# Fitting a helical minibinder to a STAS/SEC14 domain

A protein surface that mixes aromatic and aliphatic side chains with charged ones poses a chemical problem. A binder must cover the nonpolar groups while leaving the nearby charges either paired or exposed to water. The site considered here, formed by helices and loop residues of a STAS/SEC14 domain-containing protein from Robiginitalea, is such a surface. All structures and effects on binding come from computation rather than experiment.

Target: MQPSPELAVFQLHESITSFNMPTTLVFKETRDYLEITLKNPRKKGTEVDTFADMWREFALQCRATDQVRVMARIQLRQKQSVESAYQIARAAIKGSWQREYKLALVARLEDHFYLTLLRDFMVHEGFEVDLFTSRRAARRWLLSE

Starting binder: SKKKIELLIERLDDLTEIIEFITRKIDEISNSGGDSPKGRKQKRKFRSMRPKYKKKFDEILAKLEEEEEQ

Backbone model:
Amino acid sequence: MQPSPELAVFQLHESITSFNMPTTLVFKETRDYLEITLKNPRKKGTEVDTFADMWREFALQCRATDQVRVMARIQLRQKQSVESAYQIARAAIKGSWQREYKLALVARLEDHFYLTLLRDFMVHEGFEVDLFTSRRAARRWLLSE
Amino acid sequence: SKKKIELLIERLDDLTEIIEFITRKIDEISNSGGDSPKGRKQKRKFRSMRPKYKKKFDEILAKLEEEEEQ
């Protein structure tokens, strides 16, 4: 027994474009870059539902702080998929994330597999993105020419 | 150990999924007018990604074979 084609498409589309667990953004401005921590729900922070909402919030904070360098610390406890990595990158392309922004992704080594895919999709489209295990290495890269 | 072997197998499965995803995107472009300038550019981009994941697959496979010999 198979669901109707229309229902199957609806279900797939819904799961691809949103975080599958509540996700909170916590912002910290430094002298030279904007730091954003992505984590599962906390008392502080801005909740985001869709990938497009995340990119919109990233861009809003860049404009508000007059920063073009961003360190995103990924502390989410959810398994990513190839499709979600692709759709996150697509949301940046279609959204308000600008190619002039420089993005360092900082995450535990165990999370690097799917984040490497996200980076590759974004670099493929002309964004400046790289992935790190330490904030120190990420900062050095962000501040380099 | 048995847990390390399971993680390596899981990684190989993930890499297979990535390679298959990229291949499907290339096929989709070819089937939908991939001779256009936009289509050719998109195909080149996806084709350039595939070798890195194949190399990573081979590296993980070698690690798995090493672990199974112990």

The binder has 70 residues, and every residue mentioned with a higher number belongs to the target. Binder helix 1 initially lies against the target's Val82, Tyr86 and Phe113, while helix 2 meets Asp120, His124 and Glu125. Each trial modifies the best design so far and is compared with it.

## Trial 1: Gln42Asp

Gln42Asp, in helix 2, is predicted to be neutral. Neither the amide nor the carboxylate makes a lasting contact with the target, so the new charge apparently has nothing to act on. The starting design is retained.

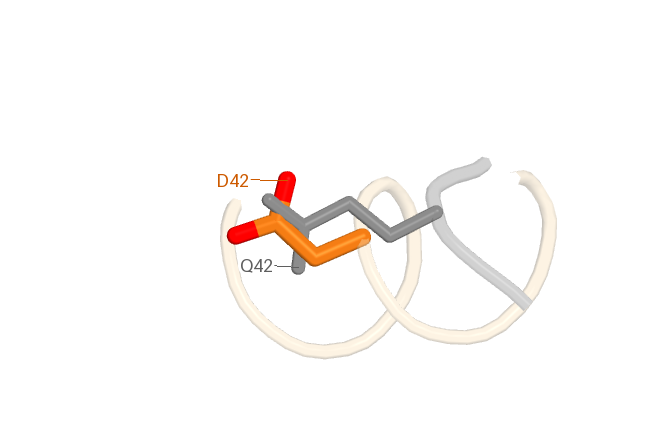
Gln42Asp, with no target residue near enough to draw; close-ups show old side chains in gray, new ones in orange and target residues in blue. In every panel, a dashed line is a polar contact in that particular model; the text counts only contacts that most of the models share.

## Trial 2: Phe46Thr

The prediction for Phe46Thr is deleterious. Phe46, in helix 2, only grazes the target's Tyr86, Phe121 and His124, yet the threonine variant cannot be placed reliably on the target. The ring may support the binder's own fold as well as the edge of the interface, and it stays.

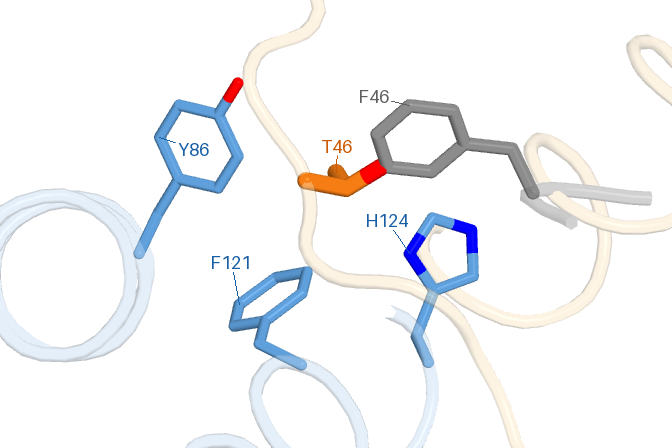
Phe46Thr, overlaid on the earlier pose, with target Tyr86, Phe121 and His124.

## Trial 3: Arg11Tyr/Glu17Gln/Ile18Ser

Together, these helix 1 replacements are predicted to be deleterious and are dropped. Originally, Arg11 rests on the target's Phe113, Glu17 on Val82, and Ile18 on both of these and Leu117. The variant has no dependable pose. A serine hydroxyl may suit this nonpolar patch poorly, but its effect cannot be separated from the others.

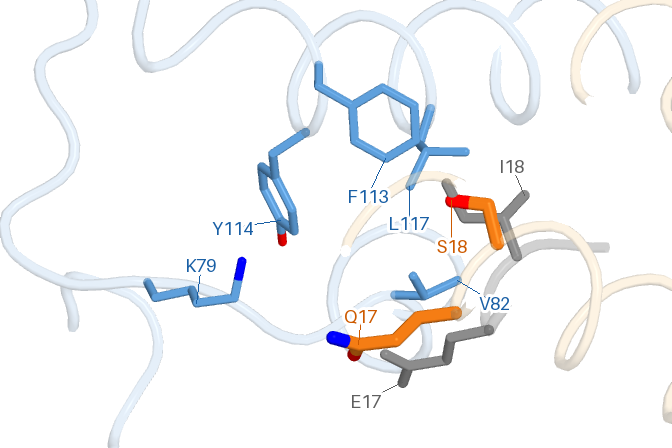
Ile18Ser and Glu17Gln, with target Lys79, Val82, Phe113, Tyr114 and Leu117.

## Trial 4: Lys45Phe

Lys45Phe, in helix 2, is predicted to be beneficial. The lysine forms a salt bridge with the target's Glu125 and lies against His124, donating a hydrogen bond to its backbone. Phenylalanine gives up these polar interactions and packs against Leu117, Asp120, Phe121 and His124. Covering this surface with a nonpolar ring is probably worth more than an ion pair that competes with water.

The pose also shifts, with binder Phe21 moving from Phe121 to Leu117 and binder Tyr53 reaching Thr116. This variant becomes the best design so far.

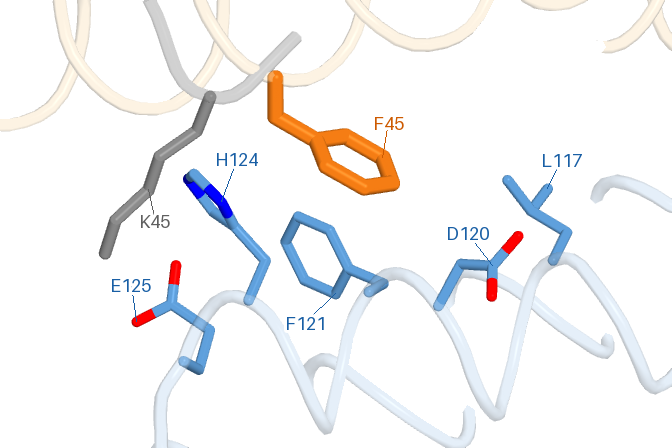
Lys45Phe, with target Leu117, Asp120, Phe121, His124 and Glu125.

## Trial 5: Phe46Ser

Phe46Ser is predicted to be strongly deleterious. Phe46 now sits against the target's Tyr86, and with serine no convincing complex emerges. As with threonine, a small hydroxyl-bearing side chain seems unable to stand in for the ring, so Phe46 remains.

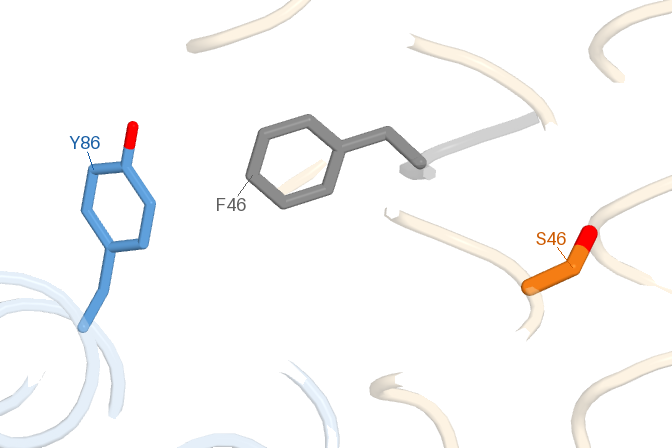
Phe46Ser, overlaid on the earlier pose, with target Tyr86.

## Trial 6: Ile18Tyr

A deleterious effect is predicted for Ile18Tyr. Tyrosine keeps the isoleucine's contacts with the target's Val82 and Phe113, adds Tyr114 and Leu117, and hydrogen-bonds to the backbone of Phe113 and Leu117. However, the binder shifts, its Asp14 leaves Phe113, and its Lys52 approaches both the acidic Asp120 and the like-charged Arg119. The bulky ring may gain its contacts at the expense of the overall fit. It is not kept.

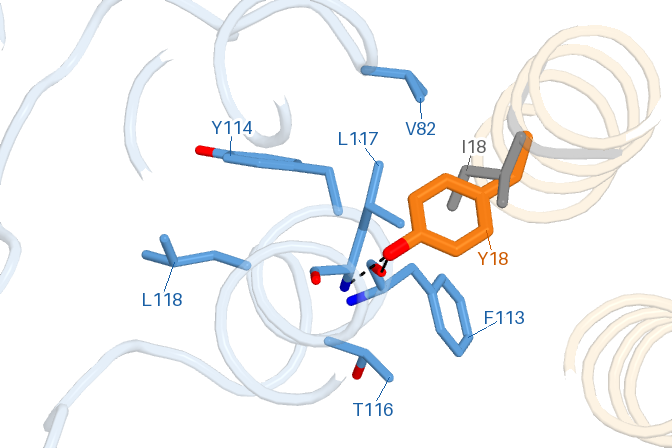
Ile18Tyr, with the old binder overlaid on the new pose, beside target Val82, Phe113, Tyr114, Thr116, Leu117 and Leu118.

## Trial 7: Phe45Arg

Restoring a positive charge with Phe45Arg is predicted to be deleterious. In a shifted pose, arginine recovers the salt bridge to the target's Glu125 and still touches His124, but loses the ring's packing on Leu117, Asp120 and Phe121. This supports the inference that coverage matters more here than charge pairing, and Phe45 stays.

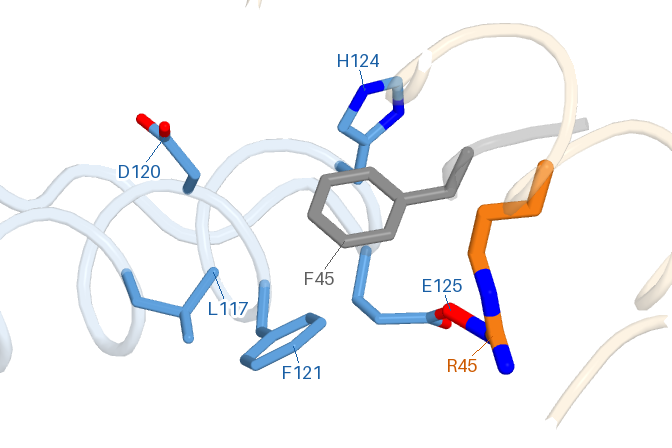
Phe45Arg, with target Leu117, Asp120, Phe121, His124 and Glu125.

## Trial 8: Phe45His

Phe45His is also predicted to be deleterious and is set aside. The variant's position on the target is uncertain, so its contacts cannot be compared with those of phenylalanine. Imidazole is aromatic but smaller and more polar, which suggests that the site needs a hydrophobic ring.

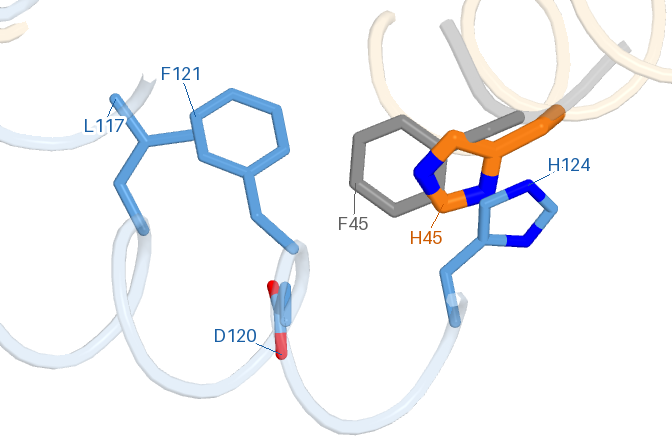
Phe45His, with target Leu117, Asp120, Phe121 and His124.

## Trial 9: Lys25His

In helix 1, Lys25His has a deleterious predicted effect. Both side chains lie against the target's Tyr86, so the contacts do not explain the difference. Lysine is retained.

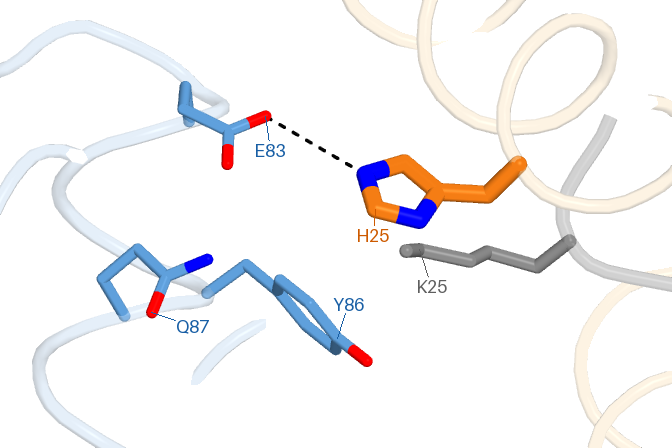
Lys25His, with target Glu83, Tyr86 and Gln87.

## Trial 10: Arg11Val/Phe21Arg/Lys25Phe

This combination is predicted to be strongly deleterious, and it yields no reliable pose. It alters Arg11 on the target's Phe113, Lys25 on Tyr86, and Phe21, which spans Val82, Glu83, Tyr86 and Leu117. Placing a charge in that largely nonpolar setting could be costly, but the trial does not isolate Phe21Arg. None of the replacements is kept.

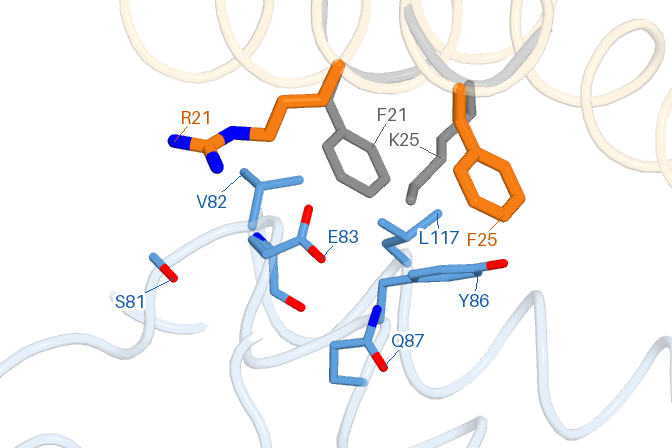
Phe21Arg and Lys25Phe, overlaid on the earlier pose, with target Ser81, Val82, Glu83, Tyr86, Gln87 and Leu117.

## Trial 11: Gln42Asp

Tried again with Phe45 present, Gln42Asp is predicted to be strongly beneficial. The glutamine only brushes the target's Tyr86, Arg90 and Phe121, whereas the aspartate hydrogen-bonds to His124, although it lies near the like-charged Glu125. The pose shifts, and binder Lys38 forms a salt bridge with Glu125. Binder Ile18 regains Leu117 and Met49 regains Phe121, while Phe21 leaves Leu117.

The same replacement was predicted to be neutral in trial 1, and the only difference in sequence is at position 45. Phenylalanine there presumably seats helix 2 so that the short carboxylate can reach His124. Asp42 joins the best design so far.

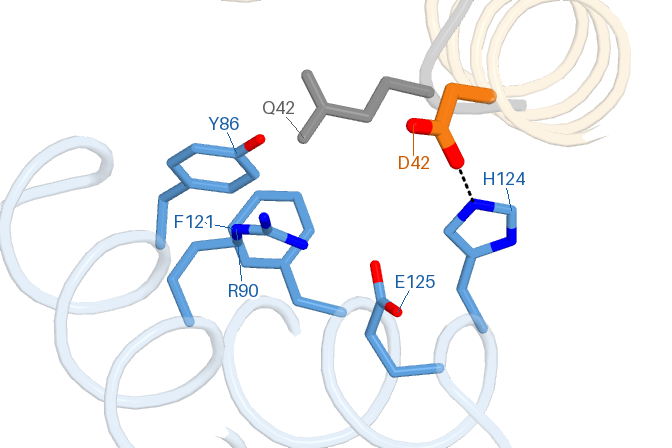
Gln42Asp, with target Tyr86, Arg90, Phe121, His124 and Glu125.

## Trial 12: Glu17Ala

Glu17Ala is predicted to be neutral. Packing against the target's Val82 dwindles to a light touch, and binder Phe46 loses contact with Tyr86. The long side chain at position 17 thus seems dispensable in this design, but with no gain the replacement is not adopted.

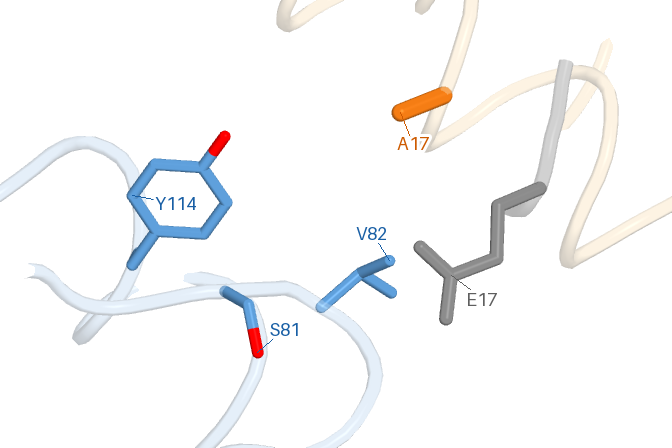
Glu17Ala, with target Ser81, Val82 and Tyr114.

## Trial 13: Asp14Asn

Asp14Asn is likewise predicted to be neutral. The amide preserves the aspartate's packing on the target's Phe113 and its hydrogen bond to Tyr114, although packing on Tyr114 lapses and binder Arg11 leaves Phe113. A negative charge appears unnecessary here. The best design so far keeps Asp14.

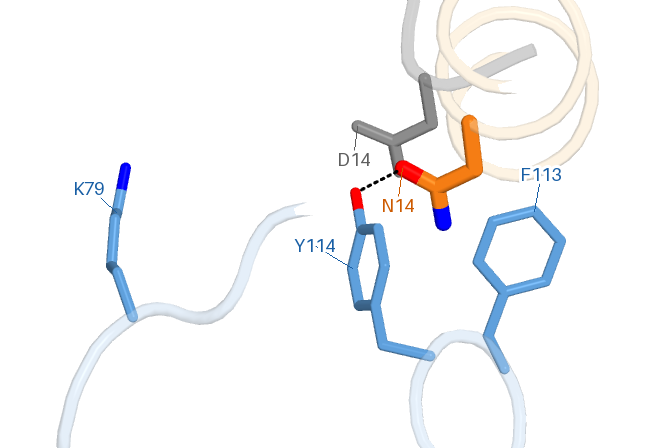
Asp14Asn, with target Lys79, Phe113 and Tyr114.

## Trial 14: Arg11Asn/Ile18Val/Asp42Ile

The predicted effect of this set is strongly deleterious, and it is discarded. Val18 preserves the isoleucine's contacts, but Asn11 loses the target's Phe113, and Ile42 cannot hydrogen-bond to His124. The binder's Lys38 also parts from Glu125, and its Lys41 from His124. Losing Asp42 is a plausible cause given trial 11, although the other replacements may contribute.

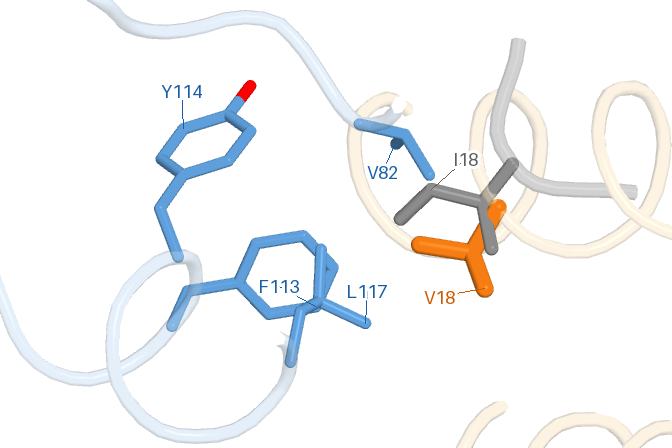
Ile18Val, with target Val82, Phe113, Tyr114 and Leu117.

## Trial 15: Lys25Phe

On its own, Lys25Phe is predicted to be strongly deleterious. The ring packs on the target's Tyr86 as lysine does, and binder Lys52 even gains a salt bridge with Asp120, so the contacts leave the result unexplained. Since histidine also fares worse, the position may prefer a flexible, positively charged chain. Lys25 stays.

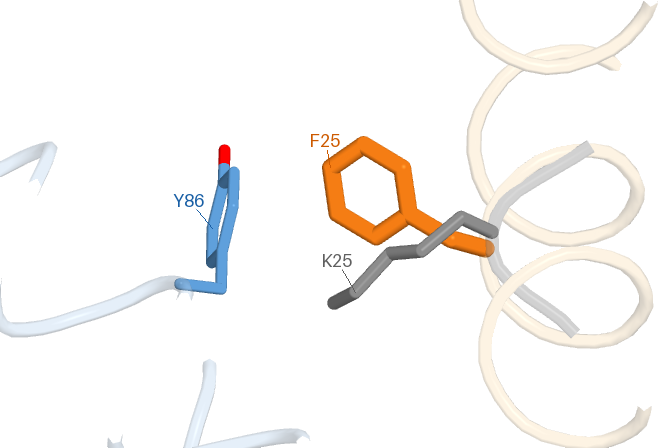
Lys25Phe, with the old binder overlaid on the new pose, beside target Tyr86.

## Trial 16: Glu10Gln/Leu15Ala/Ile18Ala

These helix 1 replacements are jointly predicted to be beneficial and are kept. Glu10 has no lasting contact at this stage, and Gln10 only skims the target's Lys79. Both alanines still pack on Phe113, although position 18 gives up Val82 and Leu117. Binder Asp14 loses Tyr114, but Arg11 gains a hydrogen bond to the backbone of Glu110, and Glu17 forms a salt bridge with Lys79. Smaller side chains may let the helix settle closer to the target, though no single replacement can be credited.

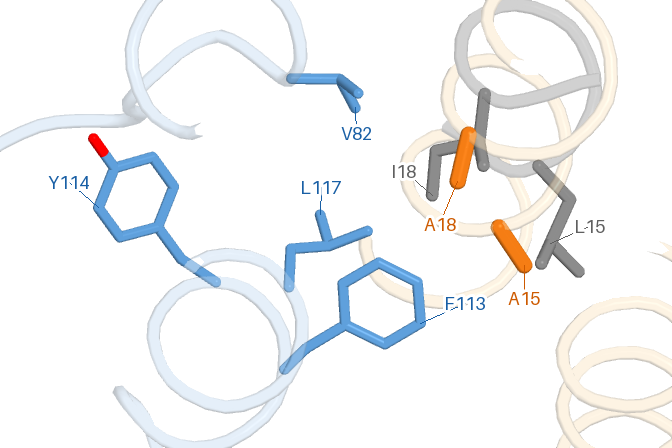
Ile18Ala and Leu15Ala, with target Val82, Phe113, Tyr114 and Leu117.

## The resulting design

The best design overall carries Glu10Gln/Leu15Ala/Ile18Ala/Gln42Asp/Lys45Phe. It is predicted to be far better than the starting binder, and its interface is modelled with confidence.

Final binder: SKKKIELLIQRLDDATEAIEFITRKIDEISNSGGDSPKGRKDKRFFRSMRPKYKKKFDEILAKLEEEEEQ

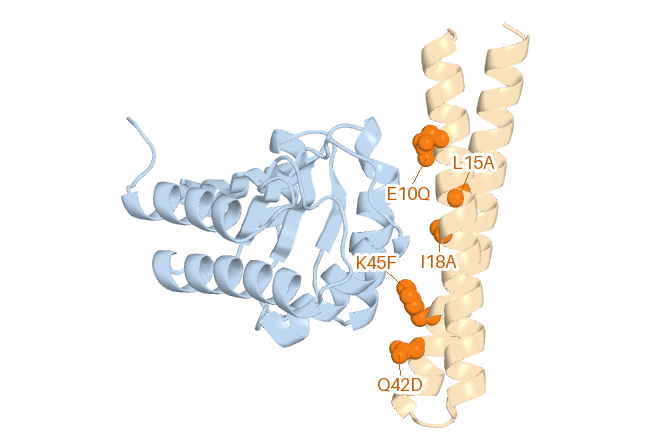
The final complex, with the target in pale blue, the binder in pale orange and the side chains that differ from the start as orange spheres.

## What this target wants from a binder

On binder helix 2, the predictions favor a hydrophobic ring at position 45, against the target's Phe121 and His124, together with an aspartate at position 42 to hydrogen-bond to His124. They also favor keeping Phe46 beside Tyr86 and Phe121. Met49 on Phe121, and Lys52 and Tyr53 at Asp120, extend the modelled interface but were never varied.

On helix 1, the favored arrangement has Phe21 across the target's Val82, Glu83, Tyr86 and Phe121, and Lys25 against Tyr86. Arg11 and small nonpolar residues at positions 15 and 18 cover Phe113, although the evidence for positions 11, 15, 18 and 21 comes mostly from combined replacements. Asp14 and Glu17 pair with Lys79 in the final model, but each tolerated an uncharged substitute earlier.

The predictions argue against lysine, arginine or histidine at binder position 45, serine or threonine at 46, a ring at 25, and tyrosine at 18. Overall, they favor nonpolar side chains sized to fit the target's aromatic surface, with polar groups placed where the resulting pose offers them a partner.